The target is a DUF1801 domain-containing protein from Alphaproteobacteria.

Target sequence: MSDLKTQENDGDVLAYLESVPKRLDDSRVLLSLMERVSGCPPKMWGDSIVGFGAYEYTNTTGKPARWMLTGFAPRKAQMSIYVMNGFSRYKEQLERLGKHKHSVSCLYVTRLANIDLGVLEEILTDSLAQMRETYGAP

Starting nanobody, numbered sequentially along the chain: EVKLVESGGGLVQPGGSLRLSCAASGSISDLLLMGWYRQTPGKQRDLVADINIKRTPFYGDSVKGRFTISRDNTKNTVYLQMNSLKPEDTAVYYCYGAVNPFDEYWGQGTQVTVSS

Co-folded model of the target and the binder:
């Protein structure tokens, strides 16, 4: 099956989010936003990531693999937000977003109050559409 | 350990062409994105192009129509064909690769100089 160690599971999403009370209010906002934008229920991935939807692909060794369409992880210092087609195509949106840092596919935000959630929704909506088209995901 | 090794940089006259290659070595199976950024001194790295595992490319605005990215998944290698080169394309070009879950890898960079 997949070589990835982090897998979708039936863990209790709300119990996990409540275990990180510093991020709980922002986690509830992201939970509602991502469920609405993706049309997918939240699921735990590993022990610390809340993911929405899934896409499948064949990895470079020919094996099937599966990963979330989008998701977030409440961390001690920041909220991590995952955008799976990468942020290189959202340069204009990132300039309008507000206070953040990012890698190729992860956005780091200390508080959601520091960013424009409408701009985040633009990014998530486009990313989900592109991922679904590329990988044939529902 | 994953290493990205670039090749193909160098000096070329305006209007000329170069082909960059970047091979990922090590035990890696899920390079979902591979691509190239470039950097001039005193500026941030800019996307040149990336390409996903399904071979769908994405190009920065300044290189569309002149550069072509491709990848060979059996070799874990990404290629950048750079045509109609301009002095503004002079930069250090960095290969990158990104995998699930969210690890990314960068090469050491290769200099491309477009000068008469």
């Amino acid at each position: 099956m997949s070589d990835l160690k982090t897998q979708e599971n039936d863990g209790d999403v709300l119990a996990y989010l409540e275990s990180v009370p510093k991020r709980l209010d922002d986690s509830r906002v992201l939970l509602s936003l991502m469920e609405r934008v993706s049309g997918c229920p939240p699921k735990m991935w590993g022990d610390s990531i809340v993911g929405f939807g899934a896409y499948e692909y064949t990895n470079t060794t020919g094996k099937p693999a599966r990963w979330m369409l989008t998701g977030f992880a409440p961390r001690k210092a920041q909220m991590s937000i995952y955008v799976m087609n990468g942020f290189s195509r959202y340069k204009e949106q990132l300039e309008r977003l507000g206070k953040h840092k990012h890698s190729v596919s992860c956005l780091y935000v200390t508080r959601l109050a520091n960013i424009d959630l409408g701009v985040l929704e633009e990014i998530l909506t486009d990313s989900l559409a592109q991922m679904r088209e590329t990988y044939g995901a529902p | 350990e994953v290493k990205l090794v670039e090749s193909g940089g160098g000096l070329v006259q305006p209007g000329g062409s170069l082909r960059l290659s970047c091979a990922a070595s090590g035990s890696i199976s899920d390079l979902l994105l591979m691509g190239w950024y470039r950097q001039t001194p005193g500026k941030q790295r800019d996307l040149v192009a990336d390409i996903n595992i399904k071979r769908t490319p994405f190009y920065g605005d300044s290189v569309k129509g002149r550069f072509t990215i491709s990848r060979d998944n059996t070799k874990n290698t990404v290629y950048l064909q750079m045509n109609s080169l301009k002095p503004e394309d002079t930069a250090v070009y960095y290969c990158y690769g990104a995998v699930n879950p969210f690890d990314e890898y960068w090469g050491q960079g290769t200099q491309v100089t477009v000068s008469s």

All structures and outcomes here are computed predictions, and none has been confirmed by experiment.

Compared with the starting sequence, our first baseline, I28T is predicted to bind better. The binder's Ile28, in CDR1, only grazes Thr60 in a target loop, whereas Thr28 hydrogen-bonds to it through its own backbone. Since the bond comes from the main chain, the smaller, more polar side chain probably helps indirectly, by letting CDR1 settle against that loop. The gain comes even though the binder's Asp30 loses a hydrogen bond to target Asn59 and its Asp46 loses a salt bridge to target Lys91. I28T joins the baseline.

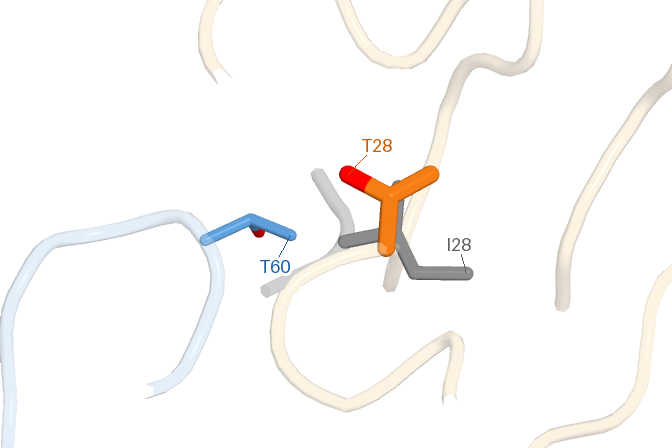
I28T beside target Thr60, with the old side chain in gray, the new one in orange and the target's residues in blue. In every panel, a dashed line is a polar contact in that particular model; the discussion ignores those that don't recur across predictions.

The L32N variant's modelled grip on the target is far looser than before. Leu32 in CDR1 rests against the target's Tyr57, a natural pairing of a greasy side chain with an aromatic ring. Polar Asn32 lies against target Tyr135 instead, and the whole binder shifts. The Asp46 salt bridge to target Lys91 returns, but the binder's Thr28 and Ser29 lose their backbone hydrogen bonds to target Thr60. The leucine seems to help hold CDR1 in place, and it stays.

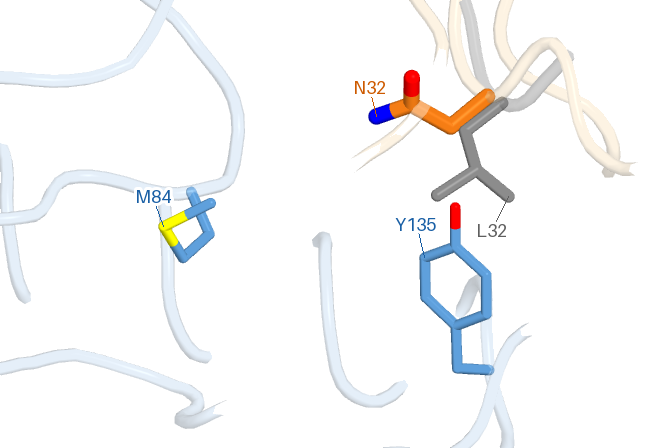
L32N with target Met84 and Tyr135, the old binder overlaid on the new pose.

As a result of S29P, predicted affinity drops sharply. Ser29 in CDR1 hydrogen-bonds to the target's Asp3 and uses its backbone to bond with target Thr60. Pro29 merely leans on Thr60. Proline has neither a hydroxyl nor a backbone NH, and it restricts the shape of a loop, which probably explains the lost bonds. Nearby, the binder's Thr28 loses its bond to Thr60, while its Asp30 and Ile53 come away from target Leu4 and Asn59, respectively. The baseline keeps serine.

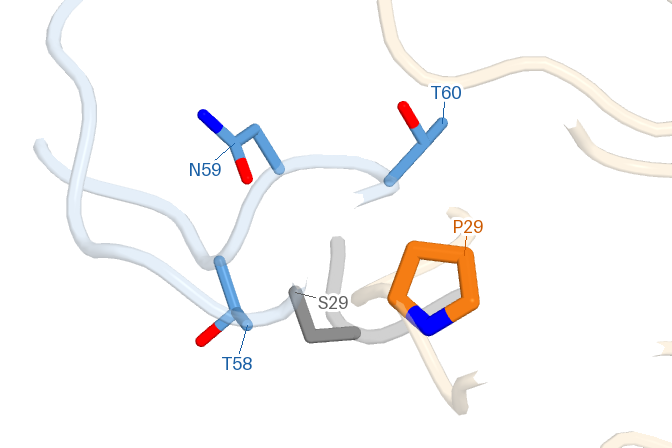
S29P with target Thr58, Asn59 and Thr60, the old binder overlaid on the new pose.

Relative to the baseline, D50Q makes the nanobody a much poorer predicted binder. Asp50 in CDR2 hydrogen-bonds to the target's Ser88 and forms a salt bridge with its Arg89. Glutamine is longer and uncharged, so it cannot supply that salt bridge. The variant cannot be placed reliably on the target, which leaves no new contacts to interpret, but the missing charge is a plausible cause. The swap is dropped.

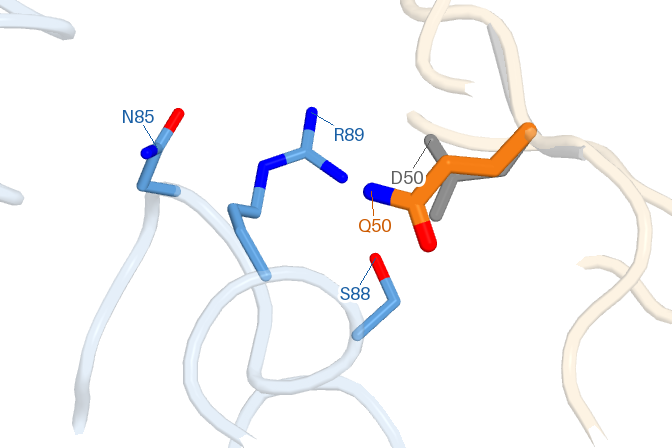
D50Q near target Asn85, Ser88 and Arg89, the variant overlaid on the earlier design's pose.

Think of D30G as a large downgrade to predicted binding. Asp30 in CDR1 sits near the target's Asp3, a pairing of like charges that looks unfavorable. However, it also lies against target Leu4 and Tyr57 and hydrogen-bonds to that tyrosine. Gly30 gives all this up and only brushes target Thr58. The binder moves, and its Thr28 and Ser29 lose their backbone bonds to target Thr60. The aspartate's contacts apparently outweigh any repulsion, so it remains.

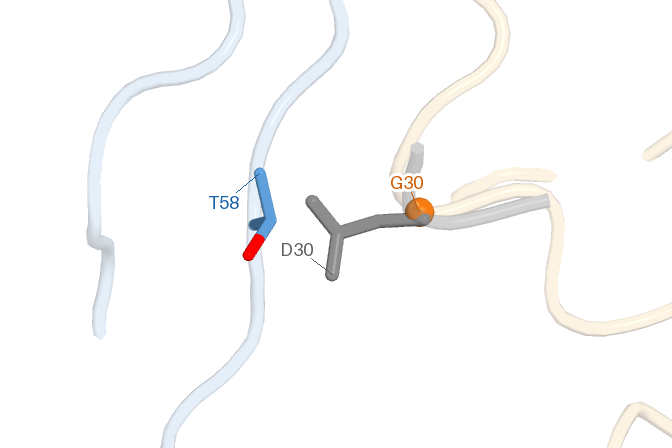
D30G with target Thr58, the old binder overlaid on the new pose.

Against the baseline, N52T is predicted to bind far worse. Asn52 in CDR2 makes only glancing contact with the target's helical Thr134 and Tyr135, yet with threonine here the complex has no dependable predicted arrangement. Such light contacts do not explain so large a loss. One possibility is that asparagine supports the shape of CDR2 in a way that threonine, branched close to the backbone, cannot. Asn52 is retained.

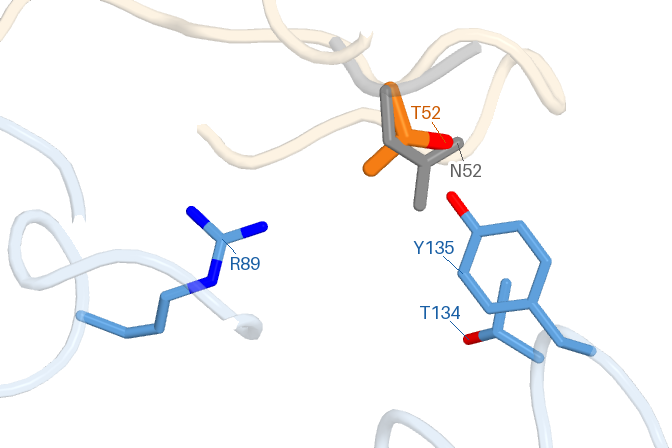
N52T near target Arg89, Thr134 and Tyr135, the variant overlaid on the earlier design's pose.

The D30R variant's computed hold on the target is much weaker than the baseline's. A positive charge could in principle attract the target's Asp3, but Arg30 finds no lasting partner, and the aspartate's contacts with target Leu4 and Tyr57 disappear. In the shifted pose, the binder's Ser29 bonds to the backbone of target Thr58, its Leu32 meets target Tyr135, and its Val99 meets target Tyr57. These evidently fail to make up for the losses, which again include the CDR1 backbone bonds to target Thr60. The baseline is unchanged.

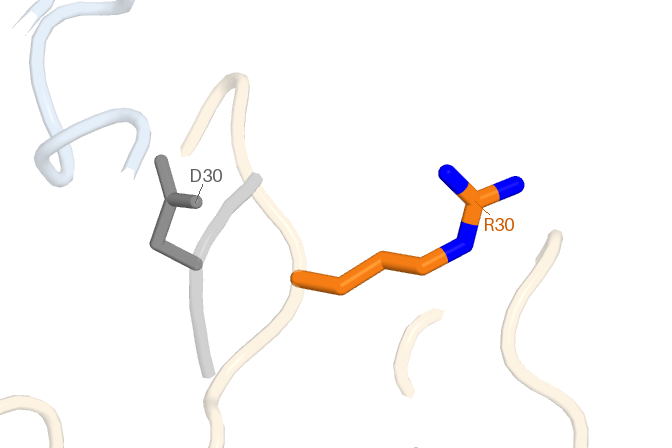
D30R with the old binder overlaid on the new pose and no target residue near enough to draw.

With D30Q, predicted affinity falls steeply. Glutamine is neutral and can still hydrogen-bond, but Gln30 keeps none of the aspartate's contacts and makes no stable ones of its own. The binder shifts, bringing its Leu32 onto target Tyr135 and its Val99 onto target Thr60, while Thr28 and Ser29 lose their backbone bonds to that threonine. Glycine, arginine and glutamine thus share a pattern, suggesting that the short aspartate and its bond to target Tyr57 position the surrounding loop. Asp30 stays.

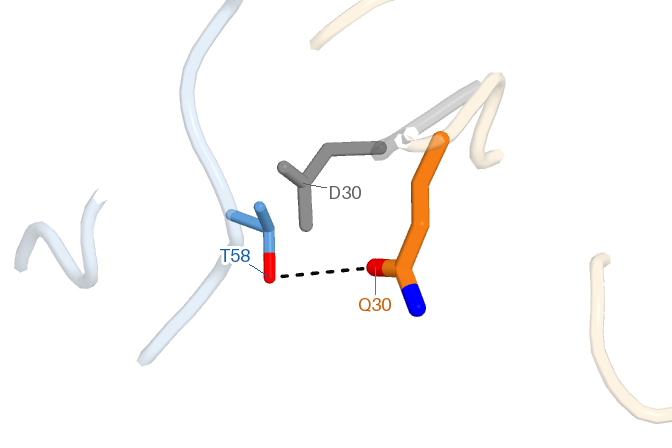
D30Q with target Thr58, the old binder overlaid on the new pose.

Next to the baseline, I53M yields a poorer binder in the prediction. Ile53 in CDR2 nestles among the target's Tyr57, Asn59, Thr60 and Tyr135. Met53 keeps Tyr57 and Asn59 but loses Thr60 and Tyr135, and the binder's Pro101 also parts from target Ser105. Both side chains are hydrophobic, so shape is the likely difference: compact, branched isoleucine spans this site better than flexible, unbranched methionine. The swap is not kept.

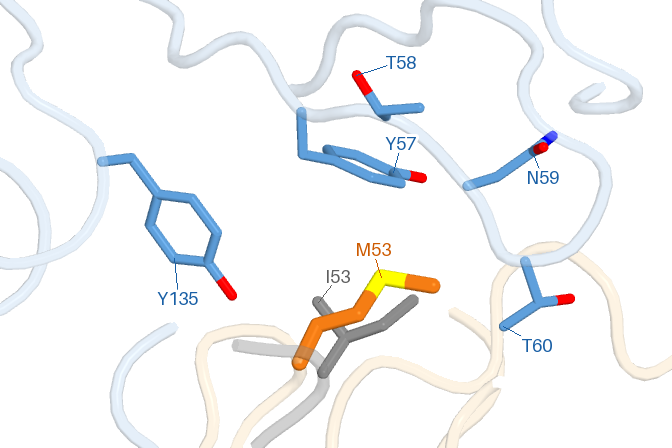
I53M among target Tyr57, Thr58, Asn59, Thr60 and Tyr135.

A98F counts as an upgrade to modelled binding. Ala98 in CDR3 has no consistent contact with the target, whereas Phe98 reaches its Met84 and Ser105. Aromatic rings sit well against methionine, and this one probably fills space that alanine leaves empty. The rest of CDR3 adjusts: Asn100 gains a hydrogen bond to target Tyr57, while Pro101 gives up contact with target Tyr82, Met84 and Ser105. The baseline becomes I28T+A98F.

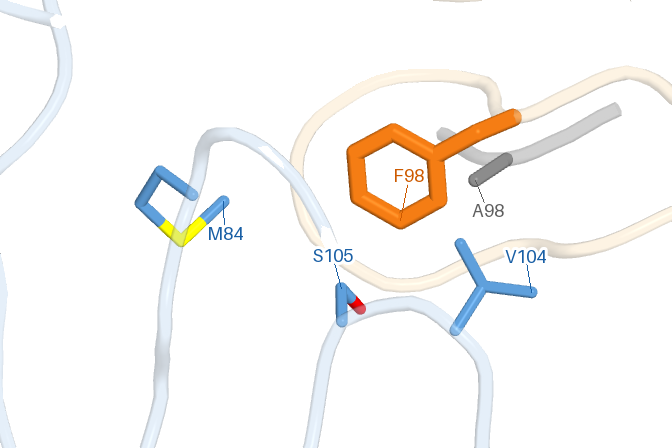
A98F with target Met84, Val104 and Ser105.

Versus this baseline, N100V is predicted to bind about equally well. Asn100 in CDR3 hydrogen-bonds to the target's Tyr57 and lies against its Trp67. Val100 cannot make that bond, but it keeps Trp67 and adds target Leu4. Elsewhere, the binder's Phe98 picks up target Val104, and its Glu104 loses a hydrogen bond to target Ser103. The added hydrophobic contact seems roughly to balance the lost polar bonds. With no clear gain, the baseline keeps asparagine.

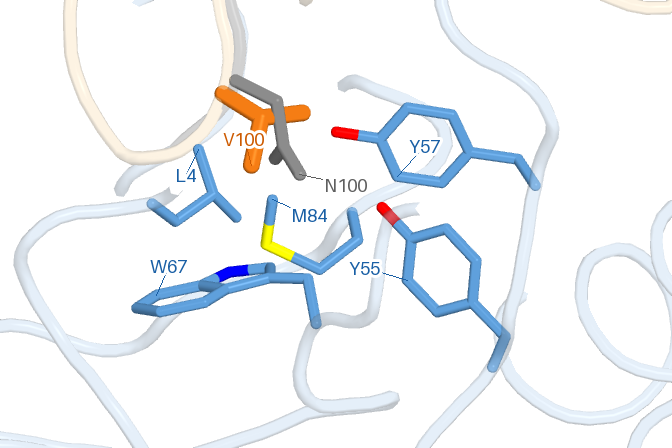
N100V with target Leu4, Tyr55, Tyr57, Trp67 and Met84.

The N100F variant's predicted grip is far looser than the baseline's. Like valine, Phe100 touches the target's Leu4 and Trp67 and forfeits the bond to its Tyr57. Here too, the binder's Phe98 gains target Val104 and its Glu104 loses target Ser103. The contacts therefore cannot explain why the outcomes differ so much. A bulky, rigid ring may simply fit poorly where a small side chain is comfortable. This swap is set aside.

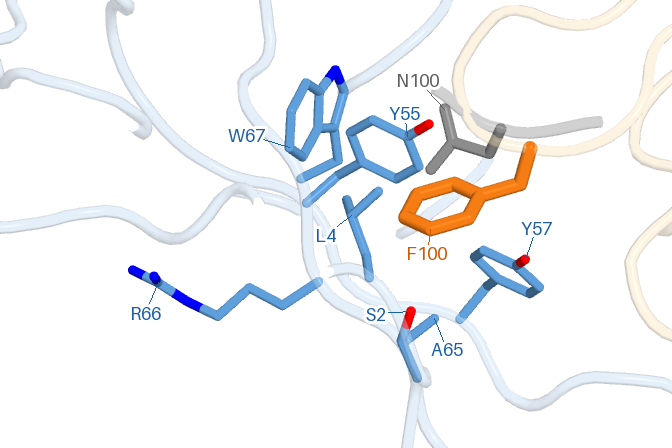
N100F with target Ser2, Leu4, Tyr55, Tyr57, Ala65, Arg66 and Trp67.

Following L33I, predicted affinity increases. Leu33 in CDR1 just skims the target's Asn85, and Ile33 lightly touches target Met84, Asn85 and Gly86. The clearer changes are in CDR3, where Phe98 gains target Val104 and Asn100 adds a hydrogen bond to target Tyr55, although the binder's Glu104 loses its bond to target Ser103. Moving the side chain's branch point may improve how CDR3 is seated, making the benefit mostly indirect. The baseline is now I28T+L33I+A98F.

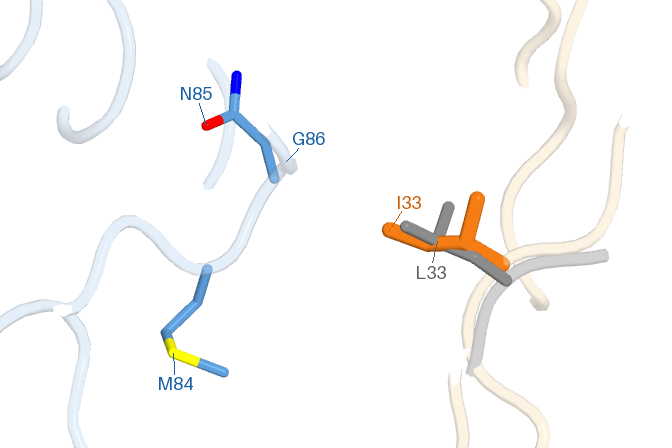
L33I beside target Met84, Asn85 and Gly86.

Relative to that baseline, D50G is expected to make a far poorer binder. Glycine removes the hydrogen bond to the target's Ser88 and the salt bridge to its Arg89, and puts nothing in their place. The pose changes, separating the binder's Leu47 from target Ser88, Ile53 from target Tyr135, and Lys54 from target Thr134. Together with D50Q, this suggests that the aspartate's charge and short reach anchor this side of the interface. It is kept.

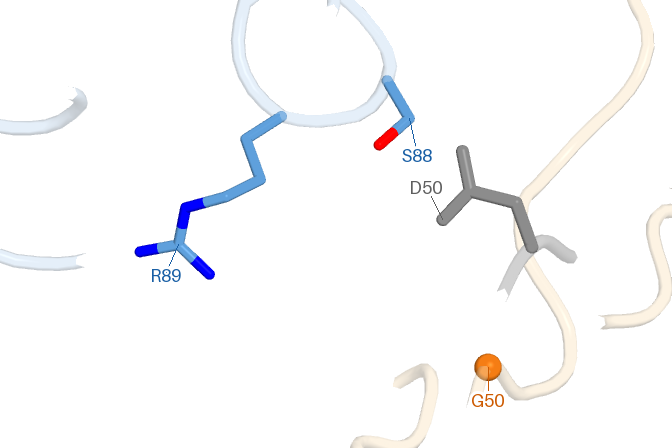
D50G with target Ser88 and Arg89.

Read N100Y as a downgrade to predicted binding. In the current baseline, the binder's Asn100 hydrogen-bonds to both Tyr55 and Tyr57 of the target. Tyr100 loses these bonds, keeps target Trp67, touches target Leu4 and bonds to the backbone of target Lys5 and Thr6. The binder's Phe102 gains target Met68, while its Asp30 loses Leu4. A large ring again seems ill suited here. The hydroxyl's bonds may soften the penalty compared with phenylalanine, though the two swaps start from different baselines. Asn100 remains.

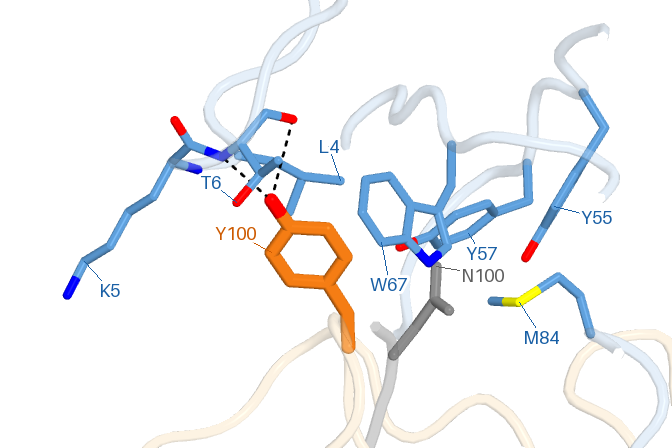
N100Y with target Leu4, Lys5, Thr6, Tyr55, Tyr57, Trp67 and Met84.

The best design overall is I28T+L33I+A98F, which has a confidently modelled interface and is predicted to bind far better than the starting nanobody.

Final sequence: EVKLVESGGGLVQPGGSLRLSCAASGSTSDLLIMGWYRQTPGKQRDLVADINIKRTPFYGDSVKGRFTISRDNTKNTVYLQMNSLKPEDTAVYYCYGFVNPFDEYWGQGTQVTVSS

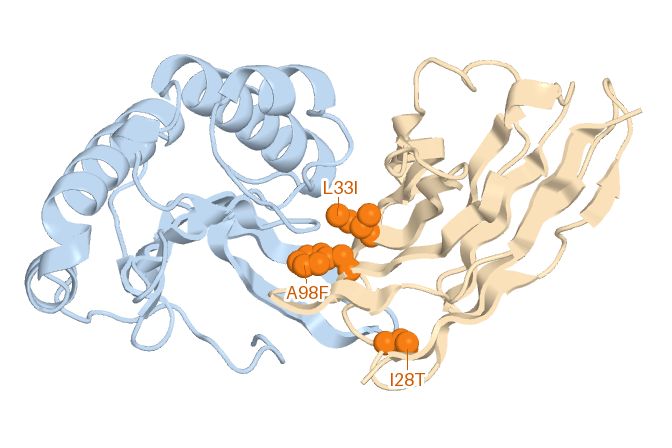
The whole final complex, with the target in pale blue, the binder in pale orange and the side chains that differ from the start as orange spheres.

For this target, the predictions favor a CDR1 whose backbone can bond to target Thr60, with threonine at 28 and serine at 29. The target's Tyr57 is best served by a short, acidic Asp30 and a hydrophobic Leu32, while isoleucine at 33 appears to support the fit indirectly. In CDR2, they favor Asp50 facing target Ser88 and Arg89, asparagine at 52, and branched Ile53 between target Tyr57 and Tyr135. In CDR3, they favor an aromatic ring at 98 against target Met84, Val104 and Ser105, and a compact asparagine or valine at 100 beside target Trp67. The binder's Phe102 also lies against target Ile49, Trp67 and Tyr82, although no swap tests its importance.

The same predictions argue against proline at binder position 29, a polar replacement for Leu32, threonine at 52, methionine at 53 and large rings at 100. They also warn against giving up Asp50 or Asp30, even though Asp30 sits near a like charge, because every replacement tried for either one shifts the pose or leaves it uncertain.